# Design review: a nanobody on the N-terminal edge of an alpha/beta hydrolase

The surface covered here is a shallow, mixed patch on an alpha/beta fold hydrolase from an unclassified Paenibacillus. Target residues M1 to T6 form one side, a loop running into a strand. Beside them lies a helical stretch, R22 to E27, rich in positive charge (R22, K23, R25) but ending in an acid, E27. H21, P53 and the H89–E91 segment fill in the edges.

Target sequence: MQLYETMVNNQGVYIHVAEVHRKLRNEQTSLVIIPGLSESAEDYIAIMEKLTPRHIVVITLRGRGRSDSPASGYTLEDHISDIDAAICHLELEQFVLMGYSRGVSYQLGYAVQNPERIQV

The binder is a nanobody, numbered sequentially along its chain. Structures and binding outcomes alike are computed predictions; nothing here was measured.

Starting binder sequence: QVKLEESGGGLVQAGGSLRLSCAASGSIDSILDVGWFRQAPGKEREFVADIGWDDGSTYYADSVKGRFTIYRDNYKNTVYLQMNSLKPEDTAVYYCNADEKYTPKDYWGQGTQVTVSS

Computed backbone of the complex, before any changes:
């Protein structure tokens, strides 16, 4: 499995982005996952690959995992901006957005602000 | 930047075999994976197979599983598609595609025609 990782600069806060099957991004709508606090990116990608091969992106928000943990700046808007920075870096136009636990709140906030990007 | 050069296409009878080659040059250290797409006349381009540049992991479209094998020569920056048990419906232009590791940029070869006669 080709798991590729990068750090996306969101105004000085570096956000970890992992992806698999990038080559399939135009074959089926990409799945973008916002993990919960206790989960690893690898757990999500491995499960989704077994069930449905497709382009899958995992965005780890600030203060978690391999992403930067700044001393402040943890508002809803700050978390939404992390999602936007990753999406813009990947140049994704439309995708299915999936969140877990606290990630559901942040992905819903992003979806309200960017309804044209979200596919149900 | 990466440049891709395809070769090995041609005319073959049904049940026959062909091997396509995709030679990569340029910034090959930036390559994430190399794979193949195909496009038949009047159809949309479809995924065929993919191989991870560094780890050699493979994935195949269901329509070619068990008949096609993708592999890389570690000493040549070349990815191969061995196509066995060819069928007329495999007739298409085959395109090599490379994705980059660090950006969403990708690169395409020029395409090579595969024609399978009955």
């Amino acid at each position: 499995m080709q798991l590729y990782e990068t750090m996306v600069n969101n105004q000085g806060v570096y956000i970890h982005v992992a992806e698999v099957h990038r080559k399939l991004r135009n074959e089926q709508t990409s799945l973008v996952i916002i993990p919960g606090l206790s989960e690893s990116a690898e757990d999500y990608i491995a499960i989704m690959e077994k069930l449905t091969p497709r382009h899958i992106v995992v965005i780890t928000l600030r203060g978690r995992g391999r992403s930067d943990s700044p001393a402040s700046g943890y508002t809803l808007e700050d978390h939404i901006s992390d999602i936007d920075a990753a999406i813009c870096h990947l140049e994704l136009e439309q995708f299915v957005l999936m969140g877990y636990s606290r990630g559901v709140s942040y992905q819903l906030g992003y979806a309200v602000q960017n309804p044209e990007r979200i596919q149900v | 930047q990466v440049k891709l050069e395809e070769s090995g296409g041609g005319l073959v009878q049904a049940g026959g075999s062909l091997r396509l080659s995709c030679a990569a040059s340029g910034s090959i250290d930036s390559i994430l994976d190399v794979g193949w797409f195909r496009q038949a006349p009047g159809k949309e381009r479809e995924f065929v197979a993919d191989i991870g540049w560094d780890d050699g992991s493979t994935y195949y479209a269901d329509s070619v599983k068990g008949r096609f094998t993708i592999y890389r020569d570690n000493y040549k920056n070349t990815v191969y598609l061995q196509m066995n048990s060819l069928k007329p419906e495999d007739t298409a232009v085959y395109y090599c595609n490379a994705d980059e590791k660090y950006t969403p940029k990708d690169y395409w070869g020029q395409g090579t025609q595969v024609t399978v006669s009955s």

In the starting model, binder D33, D99 and D106 formed salt bridges with the target's basic residues. Binder F37, F47 and Y59 supplied packing around K23 and L24, while L32 sat on Y4. Each mutant below was compared with the working design of its moment.

## G52V and Y102S

The binder was changed by G52V in CDR2 and Y102S in CDR3. The predicted consequence for binding was no net effect, and the working design stayed as it was. V52 packed on target Q2, which G52 had only grazed. At position 102, both side chains made only slight contact with the target, near H89. The small gain in packing at Q2 apparently counted for little.

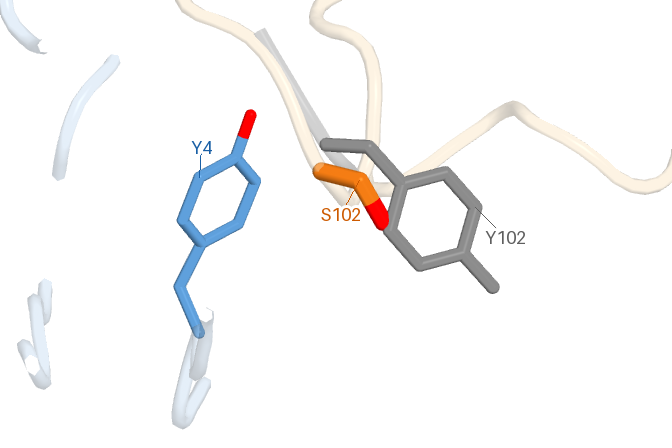
Y102S near target Y4, with the old side chain gray, the new one orange and the target's residues blue. Here and below, any dashes link polar atoms that lie close in one sampled model; a bond that most other predictions lack is treated as absent in the text.

## D99T

The binder with D99T, in CDR3, was predicted to bind the target less avidly than the working design, so D99 was kept. D99 had packed on target R22 and formed salt bridges with K23 and R25. T99 kept the packing and a hydrogen bond to K23, but a neutral side chain cannot form a salt bridge. That loss of charge pairing probably explains the result.

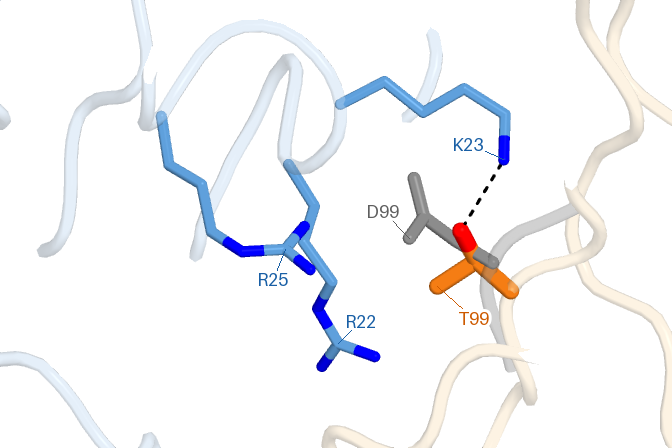
D99T beside target R22, K23 and R25.

## L32Y and D55S

Carrying L32Y in CDR1 and D55S in CDR2, the binder was predicted to attach to the target more firmly, and both mutations were carried forward. L32 had packed on target Y4; Y32 packed on L3 and Y4 and added a hydrogen bond to L3's backbone. S55 gave up D55's hydrogen bond to Q2, though D50 and S57 made new contacts there. Tyrosine's ability to pack and hydrogen-bond at once may have helped, but the pair was not separated.

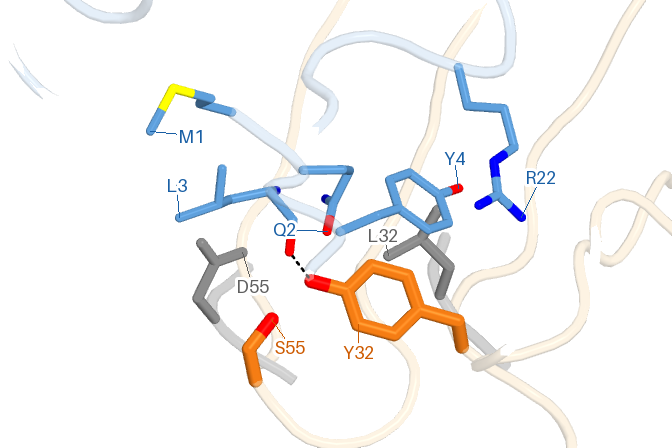
L32Y and D55S near target M1, Q2, L3, Y4 and R22.

## Y32N and D50S

The next mutant carried Y32N in CDR1 and D50S in CDR2, and by prediction it badly underperformed the working design in binding the target. It was dropped. Y32 had held L3 and Y4, while D50 had packed on Q2 and K23. The mutant gave no reliable modelled pose, so its new contacts cannot be described. Losing the aromatic ring at 32 is a plausible contributor, but the shares of the two mutations are unknown.

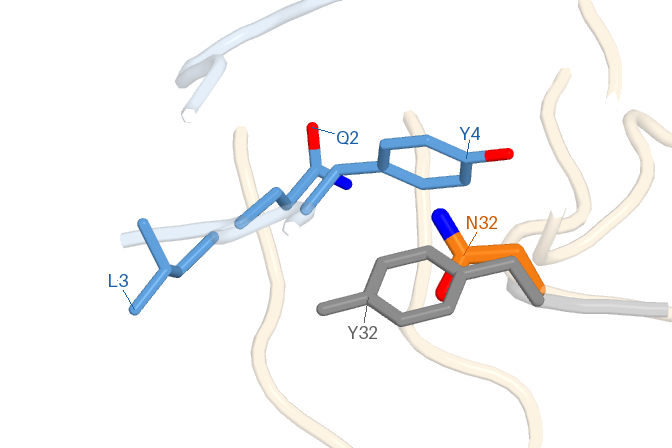
Y32N near target Q2, L3 and Y4.

## G35Q and Y59E

According to the prediction, G35Q in CDR1 and Y59E in CDR2 made the binder far worse at holding the target, and neither was kept. G35 had made slight contact with target K23, and Y59 had packed on H21. With no dependable pose for the mutant, the contacts offer no direct explanation. Replacing an aromatic ring with a charged side chain at 59 may have cost packing, though G35Q could equally be to blame.

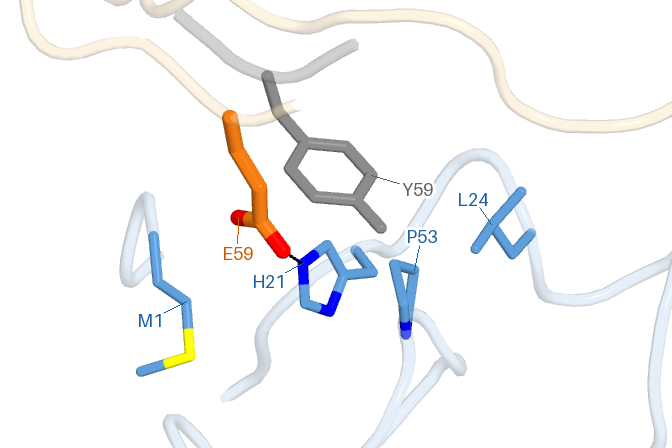
Y59E near target M1, H21, L24 and P53.

## K101A and Y102S

For the mutant with K101A and Y102S, both in CDR3, predicted binding was on par with the working design's, which therefore stood. K101 and A101 each touched target Y4 only lightly. Position 102 lost its backbone hydrogen bond to H89, and nearby D99 lost its hydrogen bond to and packing on Y4. The contacts alone would have suggested a penalty; why none was predicted is unclear.

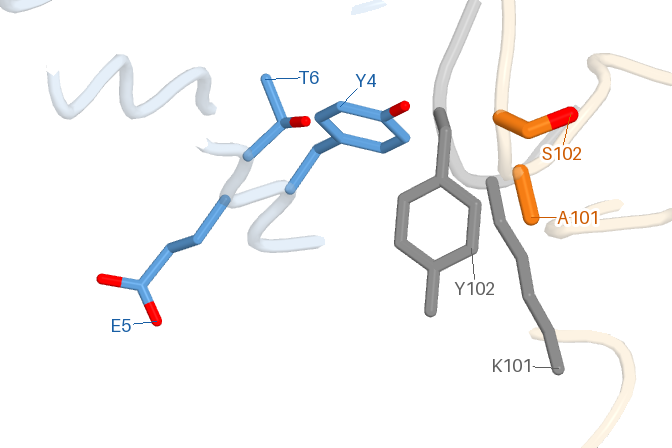
K101A and Y102S near target Y4, E5 and T6.

## Y32F and D33W

The binder was changed by Y32F and D33W, neighbors in CDR1. The predicted consequence for binding was severe impairment, and the working design was retained. Y32 had hydrogen-bonded to L3's backbone, and D33 had paired with K23 and hydrogen-bonded to Y4. Phenylalanine lacks tyrosine's hydroxyl, and tryptophan is much bulkier than aspartate and uncharged. Either change could have hurt, but no trustworthy pose emerged to show how.

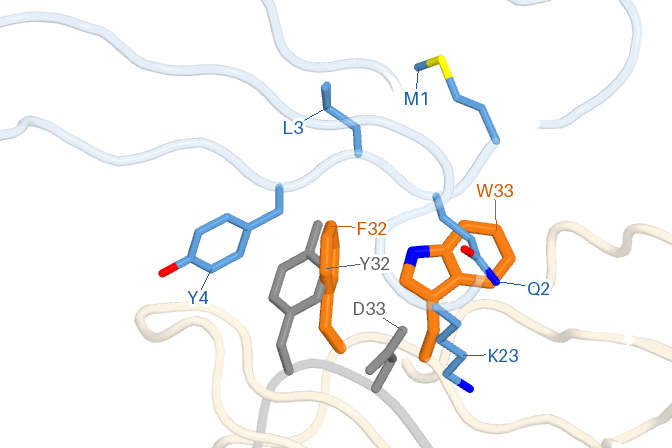
Y32F and D33W near target M1, Q2, L3, Y4 and K23.

## I51L and D106K

The binder with I51L in CDR2 and D106K in CDR3 was predicted to bind the target as avidly as the working design, which was left unchanged. I51 had contributed little, and L51 had no steady target contact. D106 had formed a salt bridge with target R25; K106 instead packed on R25 despite their like charges and hydrogen-bonded to K23's backbone. Elsewhere, binder R45 gained a salt bridge with E27, while Y32 lost its hold on L3. These gains may have offset the losses.

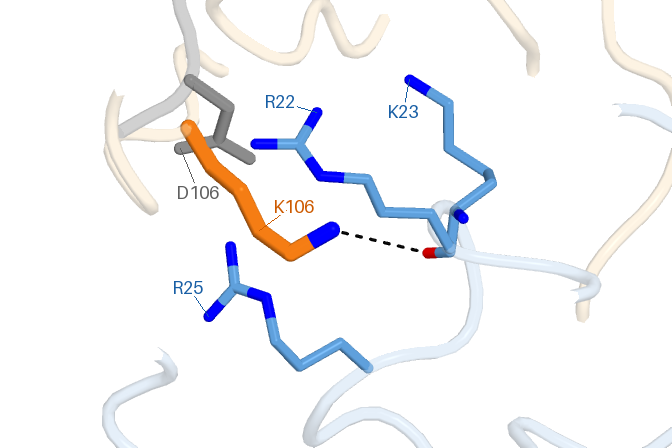
D106K near target R22, K23 and R25.

## D99H and D106Y

Carrying D99H and D106Y, both in CDR3, the binder was predicted to attach to the target far less firmly, and both were rejected. In the working design, D99 formed salt bridges with target K23 and R25, and D106 formed another with R25. This mutant removed both acids from a basic patch, a likely source of trouble. No pose was modelled with confidence, so the contribution of each mutation remains open.

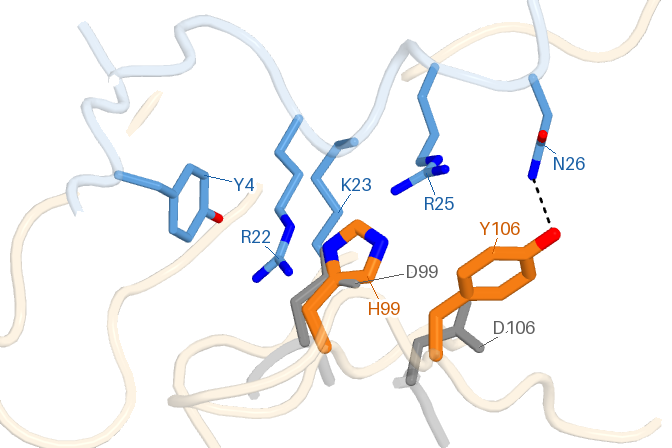
D99H and D106Y near target R22, K23, R25, N26 and Y4.

## Y32H and Y102S

The next mutant carried Y32H in CDR1 and Y102S in CDR3, and by prediction it outperformed the working design in binding the target. Both mutations were carried forward. H32 kept the hydrogen bond to L3's backbone and the packing on Y4, exchanging packing on L3 for packing on Q2. S102 kept the backbone hydrogen bond to H89. Y102S had made no net difference in two earlier pairs, which points toward H32 without proving it; a smaller, more polar ring may suit this spot.

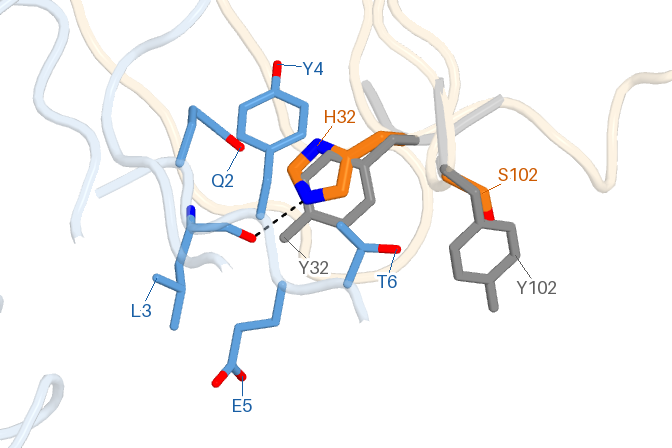
Y32H and Y102S near target Q2, L3, Y4, E5 and T6.

## A98F and D106E

According to the prediction, A98F and D106E, both in CDR3, made the binder worse at holding the target, and the working design stayed. E106 preserved the salt bridge with target R25, and position 98 touched K23 only slightly before and after. The listed contacts therefore do not explain the drop, and the mutations were not tested apart.

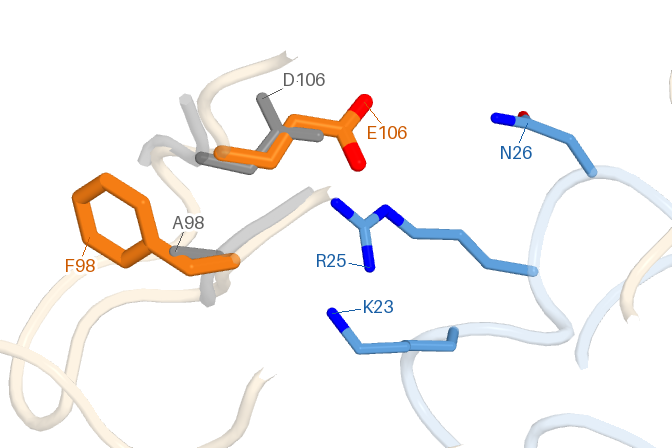
A98F and D106E near target K23, R25 and N26.

## H32F and A98E

For the mutant with H32F in CDR1 and A98E in CDR3, predicted binding was weaker than the working design's, so H32 and A98 remained. F32 packed on target L3 and Y4 but lost H32's contact with Q2 and its hydrogen bond to L3's backbone. E98, like A98, made only slight contact with K23. The lost polar contact at 32 is a reasonable suspect, though A98E may have contributed.

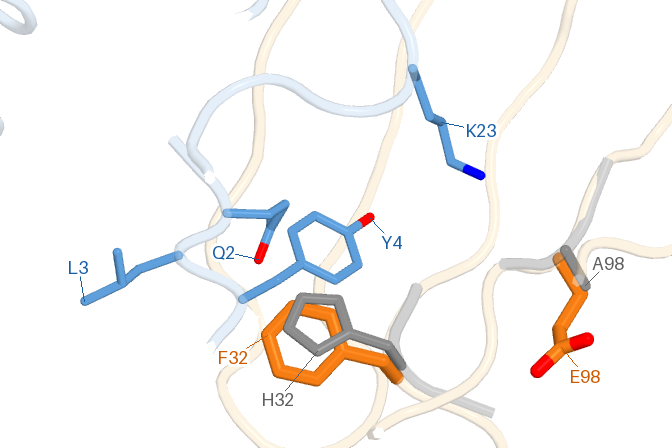
H32F and A98E near target Q2, L3, Y4 and K23.

## S55T and N97Q

The binder was changed by S55T in CDR2 and N97Q in CDR3. The predicted consequence for binding was no net effect, and neither mutation was adopted. T55, like S55, only brushed target Q2. Q97 kept a side-chain hydrogen bond to K23 but lost N97's backbone one. D99 also lost its salt bridge with R25, while D33 gained packing on Y4. Amide chemistry was conserved at 97, which may explain the tolerance.

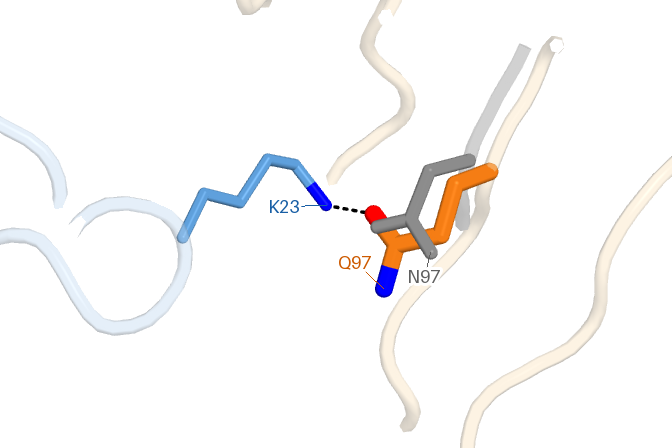
N97Q beside target K23.

## S102N

The binder with S102N, in CDR3, was predicted to bind the target as avidly as the working design, so S102 was kept. The backbone hydrogen bond to target H89 remained, and another formed with T6. Because the backbone made these contacts, the swap between two small polar side chains probably mattered little.

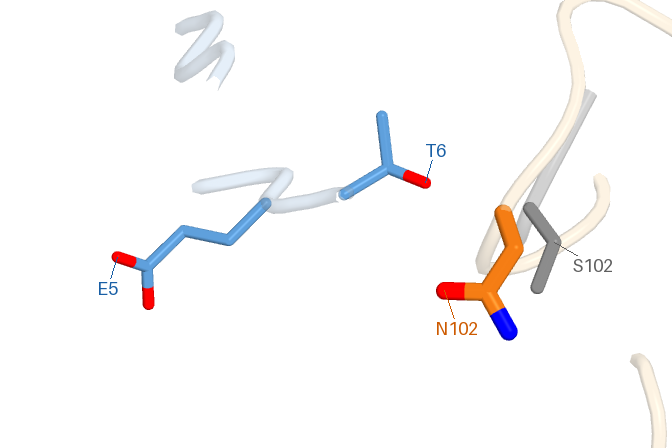
S102N near target E5 and T6.

## S57Q

Carrying S57Q, in CDR2, the binder was predicted to attach to the target with equal firmness, and the working design was unchanged. S57 had used its side chain to hydrogen-bond to M1's backbone; Q57 lost that contact but kept the backbone hydrogen bond to Q2. The M1 contact therefore seems dispensable on its own.

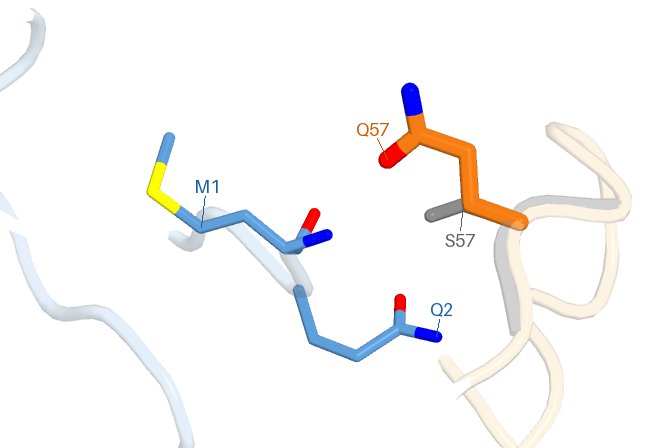
S57Q near target M1 and Q2.

## D33T

The next mutant carried D33T alone, in CDR1, and by prediction it outperformed the working design in binding the target. T33 was carried forward. D33 had formed a salt bridge with target K23 and a hydrogen bond to Y4. T33 kept the Y4 bond, packed on Q2 and K23, and added a backbone hydrogen bond to K23. D50 and G52 also gained hydrogen bonds to Q2, although D99 lost its salt bridge with R25. A small side chain that can both pack and hydrogen-bond appears to suit this position better than a charge.

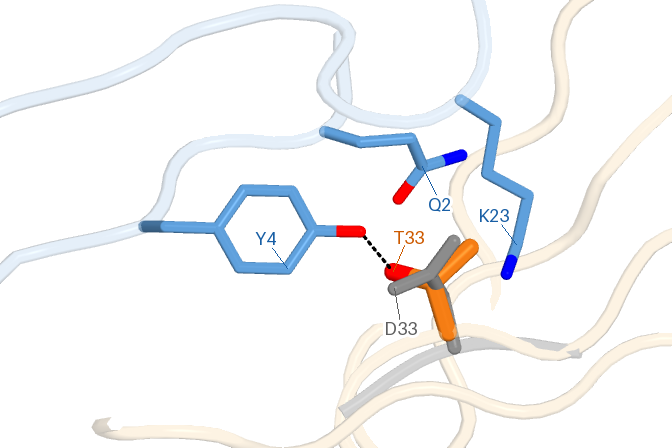
D33T near target Q2, Y4 and K23.

## T103R and P104L

According to the prediction, T103R and P104L, adjacent in CDR3, made the binder far worse at holding the target, and both were discarded. T103 had made a backbone hydrogen bond to target R22; R103 lost it and only skimmed that residue. L104 kept P104's packing on L90 but exchanged E91 for R22. Placing arginine near another arginine was probably unfavorable, though P104L may share the blame.

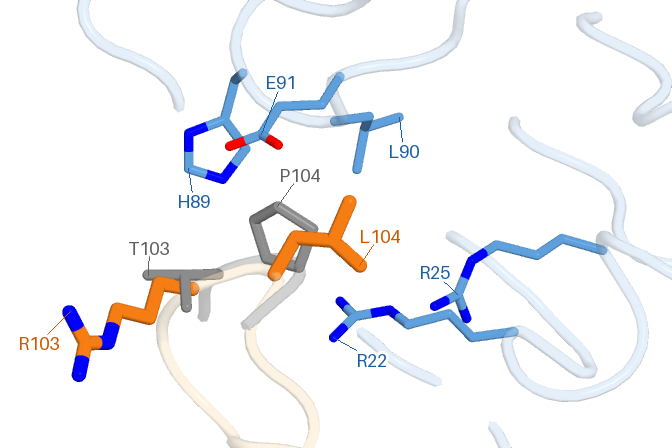
T103R and P104L near target R22, R25, H89, L90 and E91.

## D99G and P104L

For the mutant with D99G and P104L, both in CDR3, predicted binding was much weaker than the working design's, which was retained. D99 had formed a salt bridge with target K23 and contacts with Y4; P104 had packed on L90 and E91. Glycine has no side chain to replace the lost acid, a probable handicap. The mutant's pose was too uncertain to interpret, and P104L's share is unresolved.

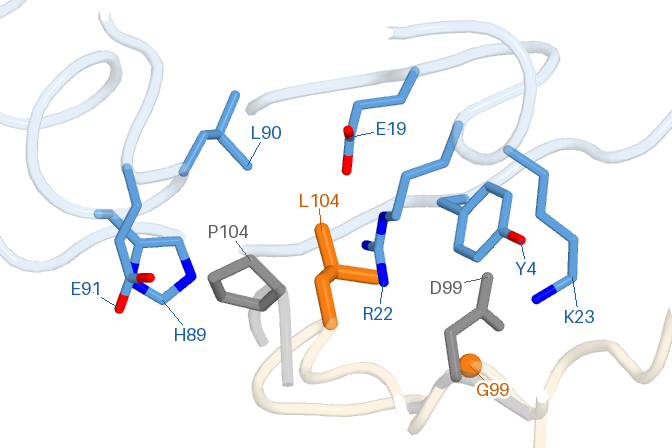
D99G and P104L, laid onto the earlier design's pose, near target Y4, E19, R22, K23, H89, L90 and E91.

## G35S and S57W

The binder was changed by G35S in CDR1 and S57W in CDR2. The predicted consequence for binding was impairment, and neither was kept. S35 gained a hydrogen bond to and packing on target K23. W57 kept the backbone hydrogen bond to Q2 but lost the side-chain bond to M1, a loss S57Q had tolerated. T33's packing on Q2 and G52's backbone bond there also disappeared. Tryptophan's bulk may have disturbed this area, but G35S cannot be excluded.

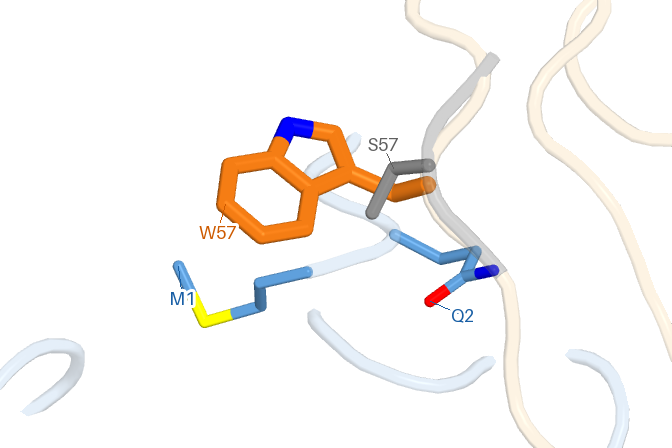
S57W near target M1 and Q2.

## The final design

The D33T mutant remained the overall best. It differs from the starting binder by L32H, D33T, D55S and Y102S, and was predicted to bind far better.

Final binder sequence: QVKLEESGGGLVQAGGSLRLSCAASGSIDSIHTVGWFRQAPGKEREFVADIGWDSGSTYYADSVKGRFTIYRDNYKNTVYLQMNSLKPEDTAVYYCNADEKSTPKDYWGQGTQVTVSS

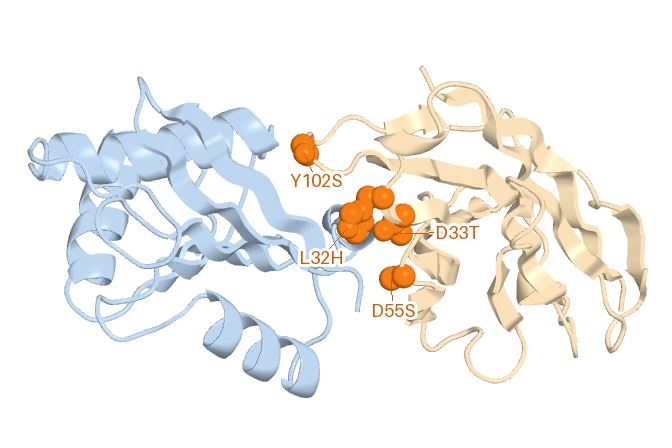
The whole final complex, with the target pale blue, the binder pale orange and the side chains that differ from the start shown as orange spheres.

## What this target wants from a binder

The predictions favor keeping an acid at binder position 99, facing K23. D99T alone weakened predicted binding, and histidine and glycine fared badly in pairs. Position 106 is less clear: aspartate pairs with R25, yet lysine was tolerated alongside I51L, and glutamate kept the salt bridge in a weaker pair.

At position 32, they favor a ring that can also hydrogen-bond to L3's backbone. Tyrosine and then histidine appeared in improved pairs, whereas asparagine and phenylalanine appeared in weakened ones. At 33, threonine is the clearest single gain; tryptophan appeared only in a failed pair.

F37, F47 and Y59 supply packing around K23, L24 and the nearby edge. The phenylalanines were never varied, and Y59E failed only alongside G35Q, so keeping all three is the cautious choice. The same caution applies to G35, D50, A98, T103 and P104, whose changes appeared only in weakened pairs.

Positions 55 and 102 look more permissive toward small polar residues, and S57Q was neutral. Above all, the predictions advise against giving up the acid at 99, or trading the ring at 32 for one without a polar group.